User: A glutamate sits among small hydrophobic side chains on a helix of my target, 3-methyl-2-oxobutanoate hydroxymethyltransferase from green plants. How does the nanobody meet it?

The target sequence is: MRRSLSLLARQVAWRRLLSNVPESTVYGGPRPQESSAARRVTVTTLRGKHRRGEPITVVTAYDYPSAVHVDSAGIDVCLVGDSAAMVVHGHDTTLPITLELMLEHCRAVARGARRPLLIGDLPFGCYESSAAQAVDSAVRVLKEGGMDAIKLEGGAPSRIAAAKAIVEAGIAVMGHVGLTPQAISVLGGFRPQGKTVDSAVKVVETALALQEAGCFSVVLECVPAPVAAAATSALKIPTIGIGAGPFCSGQVVR

The starting nanobody is: QVQLQESGGGLVQPGGSLRLSCAASGDLSGMNYVGWYRQAPGHQRELVAVKFLGGFTLYTESVKGRFTISRDNARKMVYLQMNSLKPEDTAVYYCNAAQLGLRLNGYRLDRYWGQGTQVTVSS

Structure prediction before any mutation:
Amino acid sequence: MRRSLSLLARQVAWRRLLSNVPESTVYGGPRPQESSAARRVTVTTLRGKHRRGEPITVVTAYDYPSAVHVDSAGIDVCLVGDSAAMVVHGHDTTLPITLELMLEHCRAVARGARRPLLIGDLPFGCYESSAAQAVDSAVRVLKEGGMDAIKLEGGAPSRIAAAKAIVEAGIAVMGHVGLTPQAISVLGGFRPQGKTVDSAVKVVETALALQEAGCFSVVLECVPAPVAAAATSALKIPTIGIGAGPFCSGQVVR
Amino acid sequence: QVQLQESGGGLVQPGGSLRLSCAASGDLSGMNYVGWYRQAPGHQRELVAVKFLGGFTLYTESVKGRFTISRDNARKMVYLQMNSLKPEDTAVYYCNAAQLGLRLNGYRLDRYWGQGTQVTVSS
Repeated sequence: MRRSLSLLARQVAWRRLLSNVPESTVYGGPRPQESSAARRVTVTTLRGKHRRGEPITVVTAYDYPSAVHVDSAGIDVCLVGDSAAMVVHGHDTTLPITLELMLEHCRAVARGARRPLLIGDLPFGCYESSAAQAVDSAVRVLKEGGMDAIKLEGGAPSRIAAAKAIVEAGIAVMGHVGLTPQAISVLGGFRPQGKTVDSAVKVVETALALQEAGCFSVVLECVPAPVAAAATSALKIPTIGIGAGPFCSGQVVR
Repeated sequence: QVQLQESGGGLVQPGGSLRLSCAASGDLSGMNYVGWYRQAPGHQRELVAVKFLGGFTLYTESVKGRFTISRDNARKMVYLQMNSLKPEDTAVYYCNAAQLGLRLNGYRLDRYWGQGTQVTVSS
């Protein structure tokens, strides 16, 4: 909240062009040269940063003003998370948010952020029934949502198959293991993973399987720091931590 | 395919040490991890120690600080150094190696197991 409004107030010397220019340019339309001076972040950019040992930064955004701030801050990745269900819309789980509502958030973010890689989360209900469903939903996130890639949650065999199918369709995929909020019905709550050595091995195995399916990165959420270190060491692709300690290749920054 | 053979088990007094060895018939450098499991009478097999590709290690809590897993890819060996042994460590110890294979409907972990070596800790 405290960072979003001051940038808008300072960006544009107001100029009223005769009828050709929409009023939206007054509110913080095209930013001055700052956003156009930076090269756009791609999956290839992230691979380069990872090879050089440079940390990857990720910030979530759900609306235009937040996306403008993420862009101005020089963040590598802007994630439109299904956490919008809870953080923006006030639900007590992520389950209720629809693909249509996610697409509205994605479109708003895409208008505000020009440099970072844009990732749209697949919400619960749009990729579980088949690999074909998953591909169709991912296509919509790119075509209708303006995203560069998608994120999907989980590492069950059906989720690995869905990730592979989406990658084979030409869409970049970020995996997500550890705390998996969409699995609340099966798990009986929000359940951190990896607290025993057996479950830690399973987290790492699942992350490896997502890498082999073609994911360009994997989120590790609420796993113990040693588990995150093990996964990061074992993978060739970058790991992005959420509550997973300092050893990941990147972090979701708040 | 890799075949694994354990050795180095035996009878030892509490507080003693043993070093388990695991000889592989083939190259271990491509394995996603190598590890040691154990199975005590009346219990399920449990993971004791694992070493991942990239070198990071994890241990079950009851052996942490007392056991050390290592491997020598050139000699095709996996080791478990067991110090400060307790009666609770009595079990058959199995060497394990695993390689991930991707399948159409997910993934398959190709696991290779030794036949086991008995460790007995008693006075």

Expert: All structures and binding effects here are computed predictions, not measurements. Numbering runs sequentially along each chain, without an antibody scheme, so residues numbered above 150 always belong to the target.

That glutamate is E205, which takes a hydrogen bond from the binder's Y33 and forms a salt bridge with its R111. The binder's framework and CDR2 cover the target's V201, with CDR2 extending to a neighbouring helix around A230. CDR3 lies across the target's L208, A209 and E212.

User: What does L to I at position 58, in CDR2, do?

Expert: It is predicted to be deleterious, so the starting design stays. L58 rests against the target's P226, whereas the isoleucine variant has no reliably modelled binding arrangement. Branching closer to the backbone may fit poorly here, but there are no dependable contacts to confirm that.

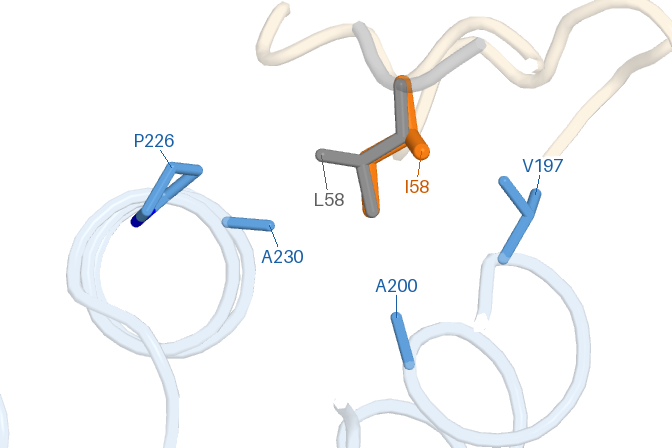
Close-up of L to I at position 58, with the old side chain gray, the new one orange and target residues V197, A200, P226 and A230 blue. Here and below, any dashes link polar atoms that lie close in one sampled model; some don't hold up in repeat predictions, and the text doesn't count them.

User: And L to T at position 53 of the same loop?

Expert: The mutation is predicted to be neutral and is not kept. Both side chains only graze the target's S233 and A234, which suggests that leucine's hydrophobic bulk contributes little. Elsewhere, the binder's Y107 gains contact with K164 and A213, while its L58 loses P226.

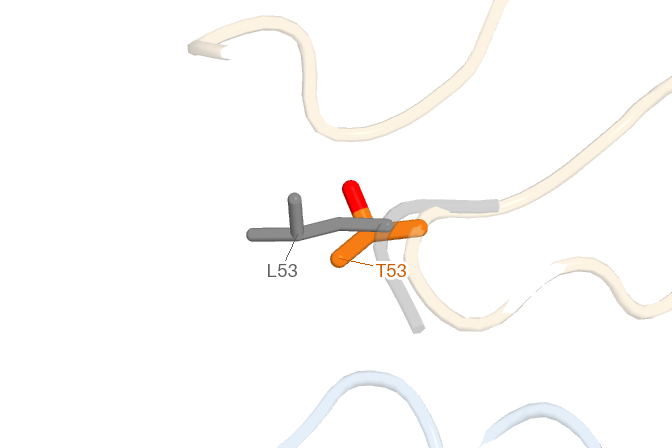
Close-up of L to T at position 53, with no target residue near enough to be drawn.

User: How about G to T at position 55, also in CDR2?

Expert: This variant underperforms in silico and is dropped. G55 just brushes the target's S233, and with threonine the binder cannot be placed with confidence. The loop may need a backbone shape that glycine adopts more easily than a branched residue.

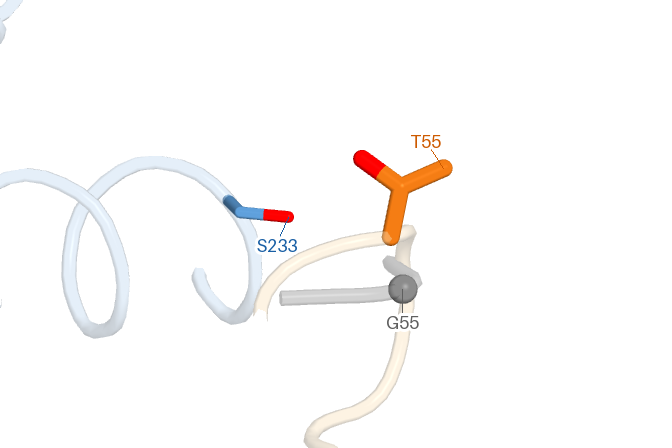
Close-up of G to T at position 55, beside target residue S233.

User: What happens with L to A at position 53?

Expert: It performs about the same in silico, so the starting design remains. Leucine's faint contact with the target's S233 and A234 disappears, and alanine makes no lasting contact. Together with the threonine result, this suggests that the interface depends little on this side chain.

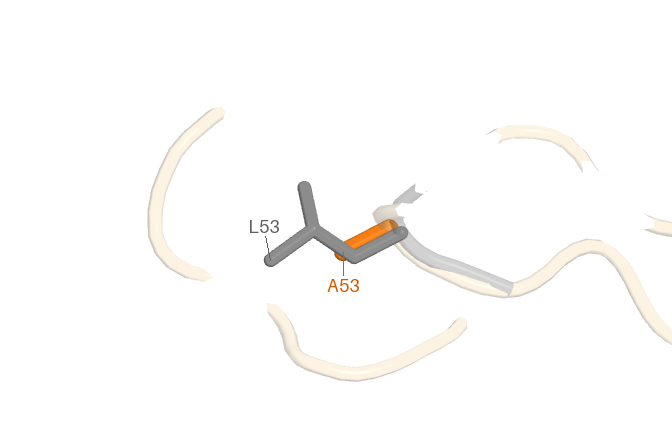
Close-up of L to A at position 53, with no target residue in drawing range.

User: What about F to G at position 56, in CDR2?

Expert: That is predicted to stabilize the complex greatly, and the variant becomes the best design so far. F56 lies against the target's P226, A229 and A230, while glycine only skims A230 and S233. The binder's G54 also loses its backbone hydrogen bond to S233, but L58 gains contact with A200.

A tally of contacts would not anticipate this result. Possibly the ring props the loop against the helix in an awkward position, and glycine lets it settle.

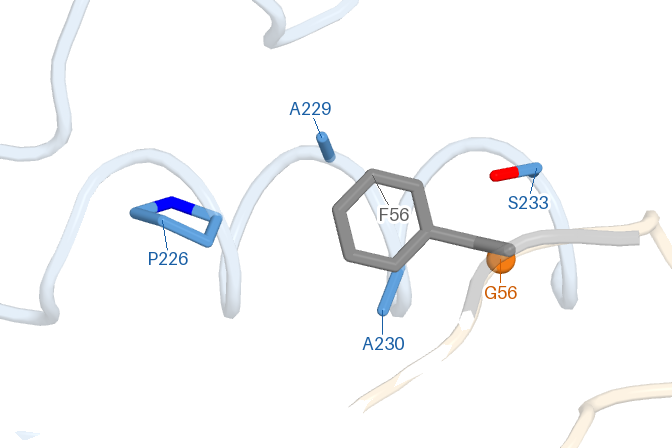
Close-up of F to G at position 56, with target residues P226, A229, A230 and S233.

User: With G56 in place, what does L to V at position 100, in CDR3, do?

Expert: The variant outperforms the best design so far by a wide margin in silico and replaces it. Leucine touches the target's L208, A209 and E212; valine keeps L208 and A209 but no longer reaches E212. The shorter side chain plausibly fits the hydrophobic patch without pressing a nonpolar group against a charged one.

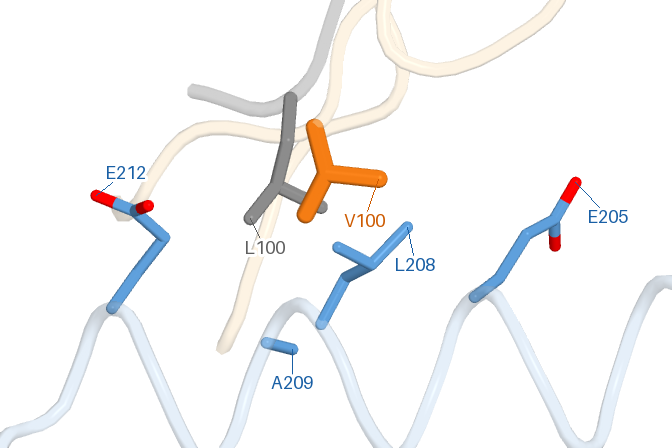
Close-up of L to V at position 100, with target residues E205, L208, A209 and E212.

User: How does L to I at position 58 fare alongside G56 and V100?

Expert: It is predicted to destabilize the complex, so leucine stays. L58 now sits against the target's A200 and P226. Isoleucine keeps A200 and picks up V197, V201 and A230, but loses P226. Since it falls behind in both backgrounds, leucine's shape probably matters more than the number of neighbours touched.

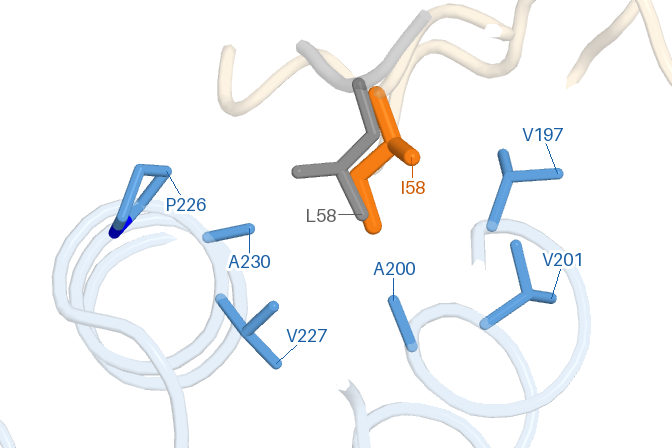
Close-up of L to I at position 58, with target residues V197, A200, V201, P226, V227 and A230.

User: And Y to F at position 107, in CDR3?

Expert: In silico it underperforms the best design so far, and tyrosine is retained. Both rings lie against the target's I160 and A209, so those contacts do not explain the difference. Phenylalanine lacks the hydroxyl, which may be useful near polar target residues such as K202.

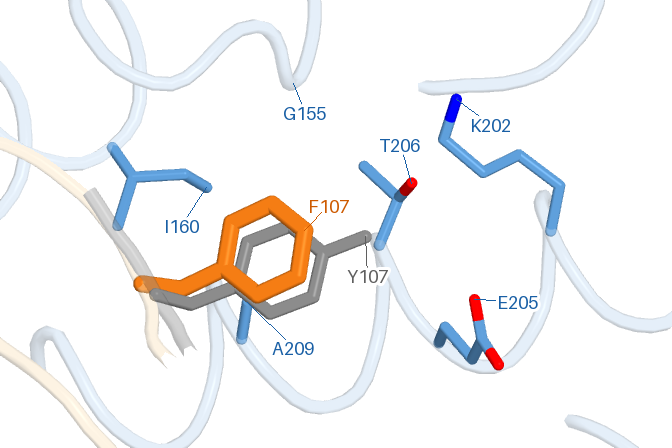
Close-up of Y to F at position 107, with target residues including I160, K202, E205 and A209.

User: What is the effect of A to K at position 98, at the base of CDR3?

Expert: The predicted effect is deleterious, and the mutation is not carried forward. Alanine has no persistent contact with the target, whereas lysine forms a salt bridge with E205. Opposite charges attract, but the cost of stripping water from the lysine or crowding its neighbours may outweigh that.

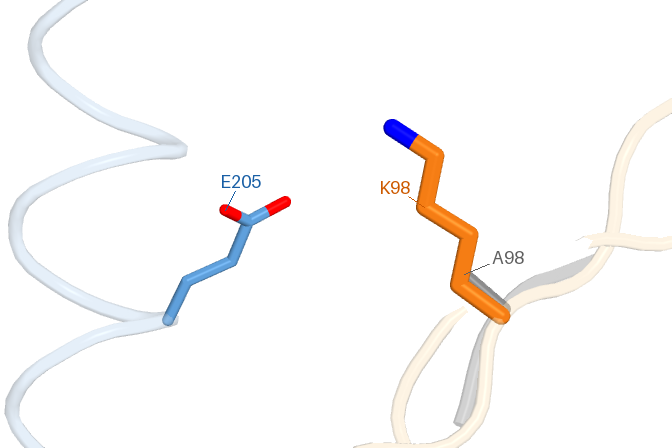
Close-up of A to K at position 98, beside target residue E205.

User: What about R to M at position 111, in CDR3?

Expert: This one is predicted to be neutral, so arginine stays. In the best design so far, R111 only grazes the target's E205, and methionine makes no stable contact. The positive charge therefore seems dispensable here, despite the salt bridge in the starting model.

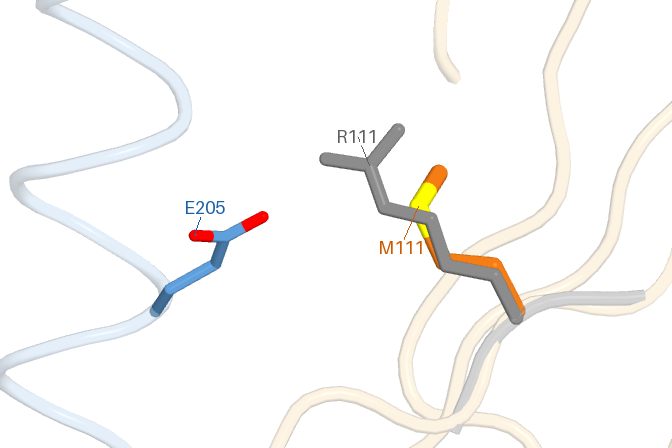
Close-up of R to M at position 111, with target residue E205.

User: How does F to W at position 52, in CDR2, turn out?

Expert: Tryptophan is predicted to destabilize the complex and is set aside. F52 nestles against the target's V201, V204, A230 and A234, a hydrophobic surface spanning both helices. Tryptophan keeps these and adds L208. Phenylalanine may already fill the space, leaving the larger ring to strain the fit.

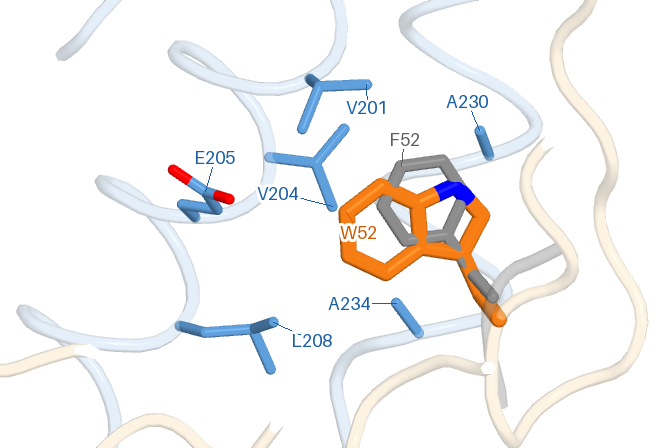
Close-up of F to W at position 52, with target residues including V201, V204, L208, A230 and A234.

User: And G to S at position 54, in the same loop?

Expert: It is predicted to be strongly deleterious, so glycine remains. G54 makes only glancing contact with the target's S233, yet the serine variant has no trustworthy modelled arrangement. Even a small side chain may crowd the helix or disfavor the shape of the turn.

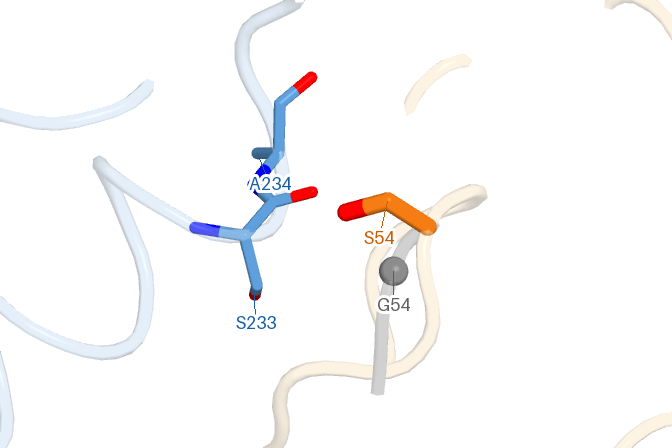
Close-up of G to S at position 54, with target residues S233 and A234.

User: What does R to A at position 103, in CDR3, do?

Expert: The mutation is predicted to be beneficial and joins G56 and V100 in the best design so far. Neither arginine nor alanine touches the target consistently, so contacts do not account for the gain. An indirect effect on the loop's shape or charge is possible.

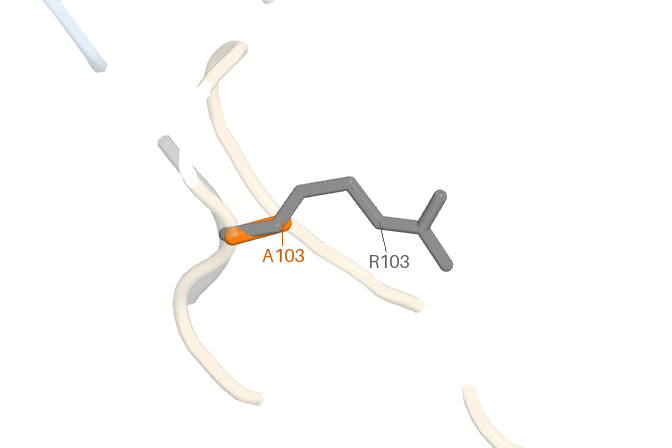
Close-up of R to A at position 103, with no target residue close enough to be drawn.

User: With A103 present, how does A to K at position 98 fare?

Expert: It again underperforms in silico, and alanine stays. As before, lysine forms a salt bridge with the target's E205 where alanine has no regular contact. Removing a positive charge elsewhere in CDR3 does not rescue it, which points to a local problem with fitting lysine.

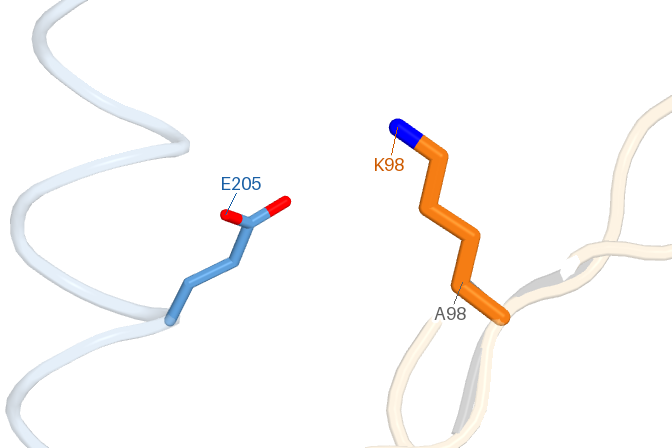
Close-up of A to K at position 98 in the A103 background, with target residue E205.

User: Which design is best overall?

Expert: It combines F to G at position 56, L to V at position 100 and R to A at position 103. It far outperforms the starting design in silico, and its interface is predicted with confidence.

Its sequence is: QVQLQESGGGLVQPGGSLRLSCAASGDLSGMNYVGWYRQAPGHQRELVAVKFLGGGTLYTESVKGRFTISRDNARKMVYLQMNSLKPEDTAVYYCNAAQVGLALNGYRLDRYWGQGTQVTVSS

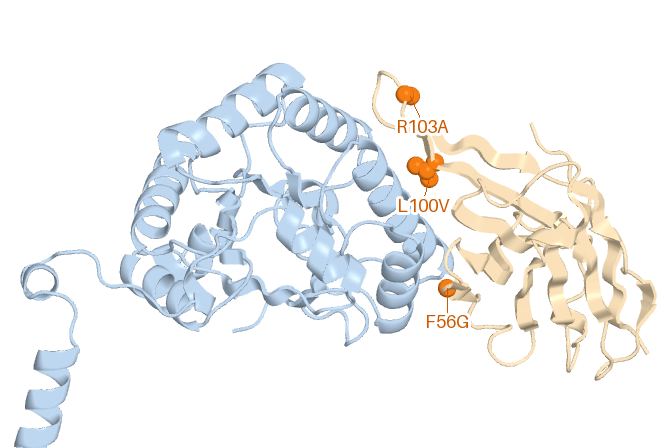
The whole final complex, with the target pale blue, the binder pale orange and the side chains that differ from the start as orange spheres.

User: So what does this target want from a binder?

Expert: The predictions favor closely fitted hydrophobic side chains along its helices: the binder's F52 over V201, V204 and A230, L58 against A200 and P226, and a compact V100 on L208 and A209. They also prefer tyrosine at position 107, which lies on I160 and A209 and hydrogen bonds to K202 in the final model.

The target's E205 retains its hydrogen bond with Y33 and its contact with L109, while the binder's N32, L47, V50 and L102 complete the interface. None of those binder positions is varied, so their preferences are unknown. R111 forms a salt bridge with E205 in the final model, though its charge appears optional.

Elsewhere, the predictions favor small residues in the binder: glycine at positions 54, 55 and 56, and alanine at 98 and 103. Position 53 tolerates smaller side chains. The predictions argue against tryptophan at 52, a ring at 56, isoleucine at 58, losing the hydroxyl at 107, and adding lysine at 98 just to gain a salt bridge.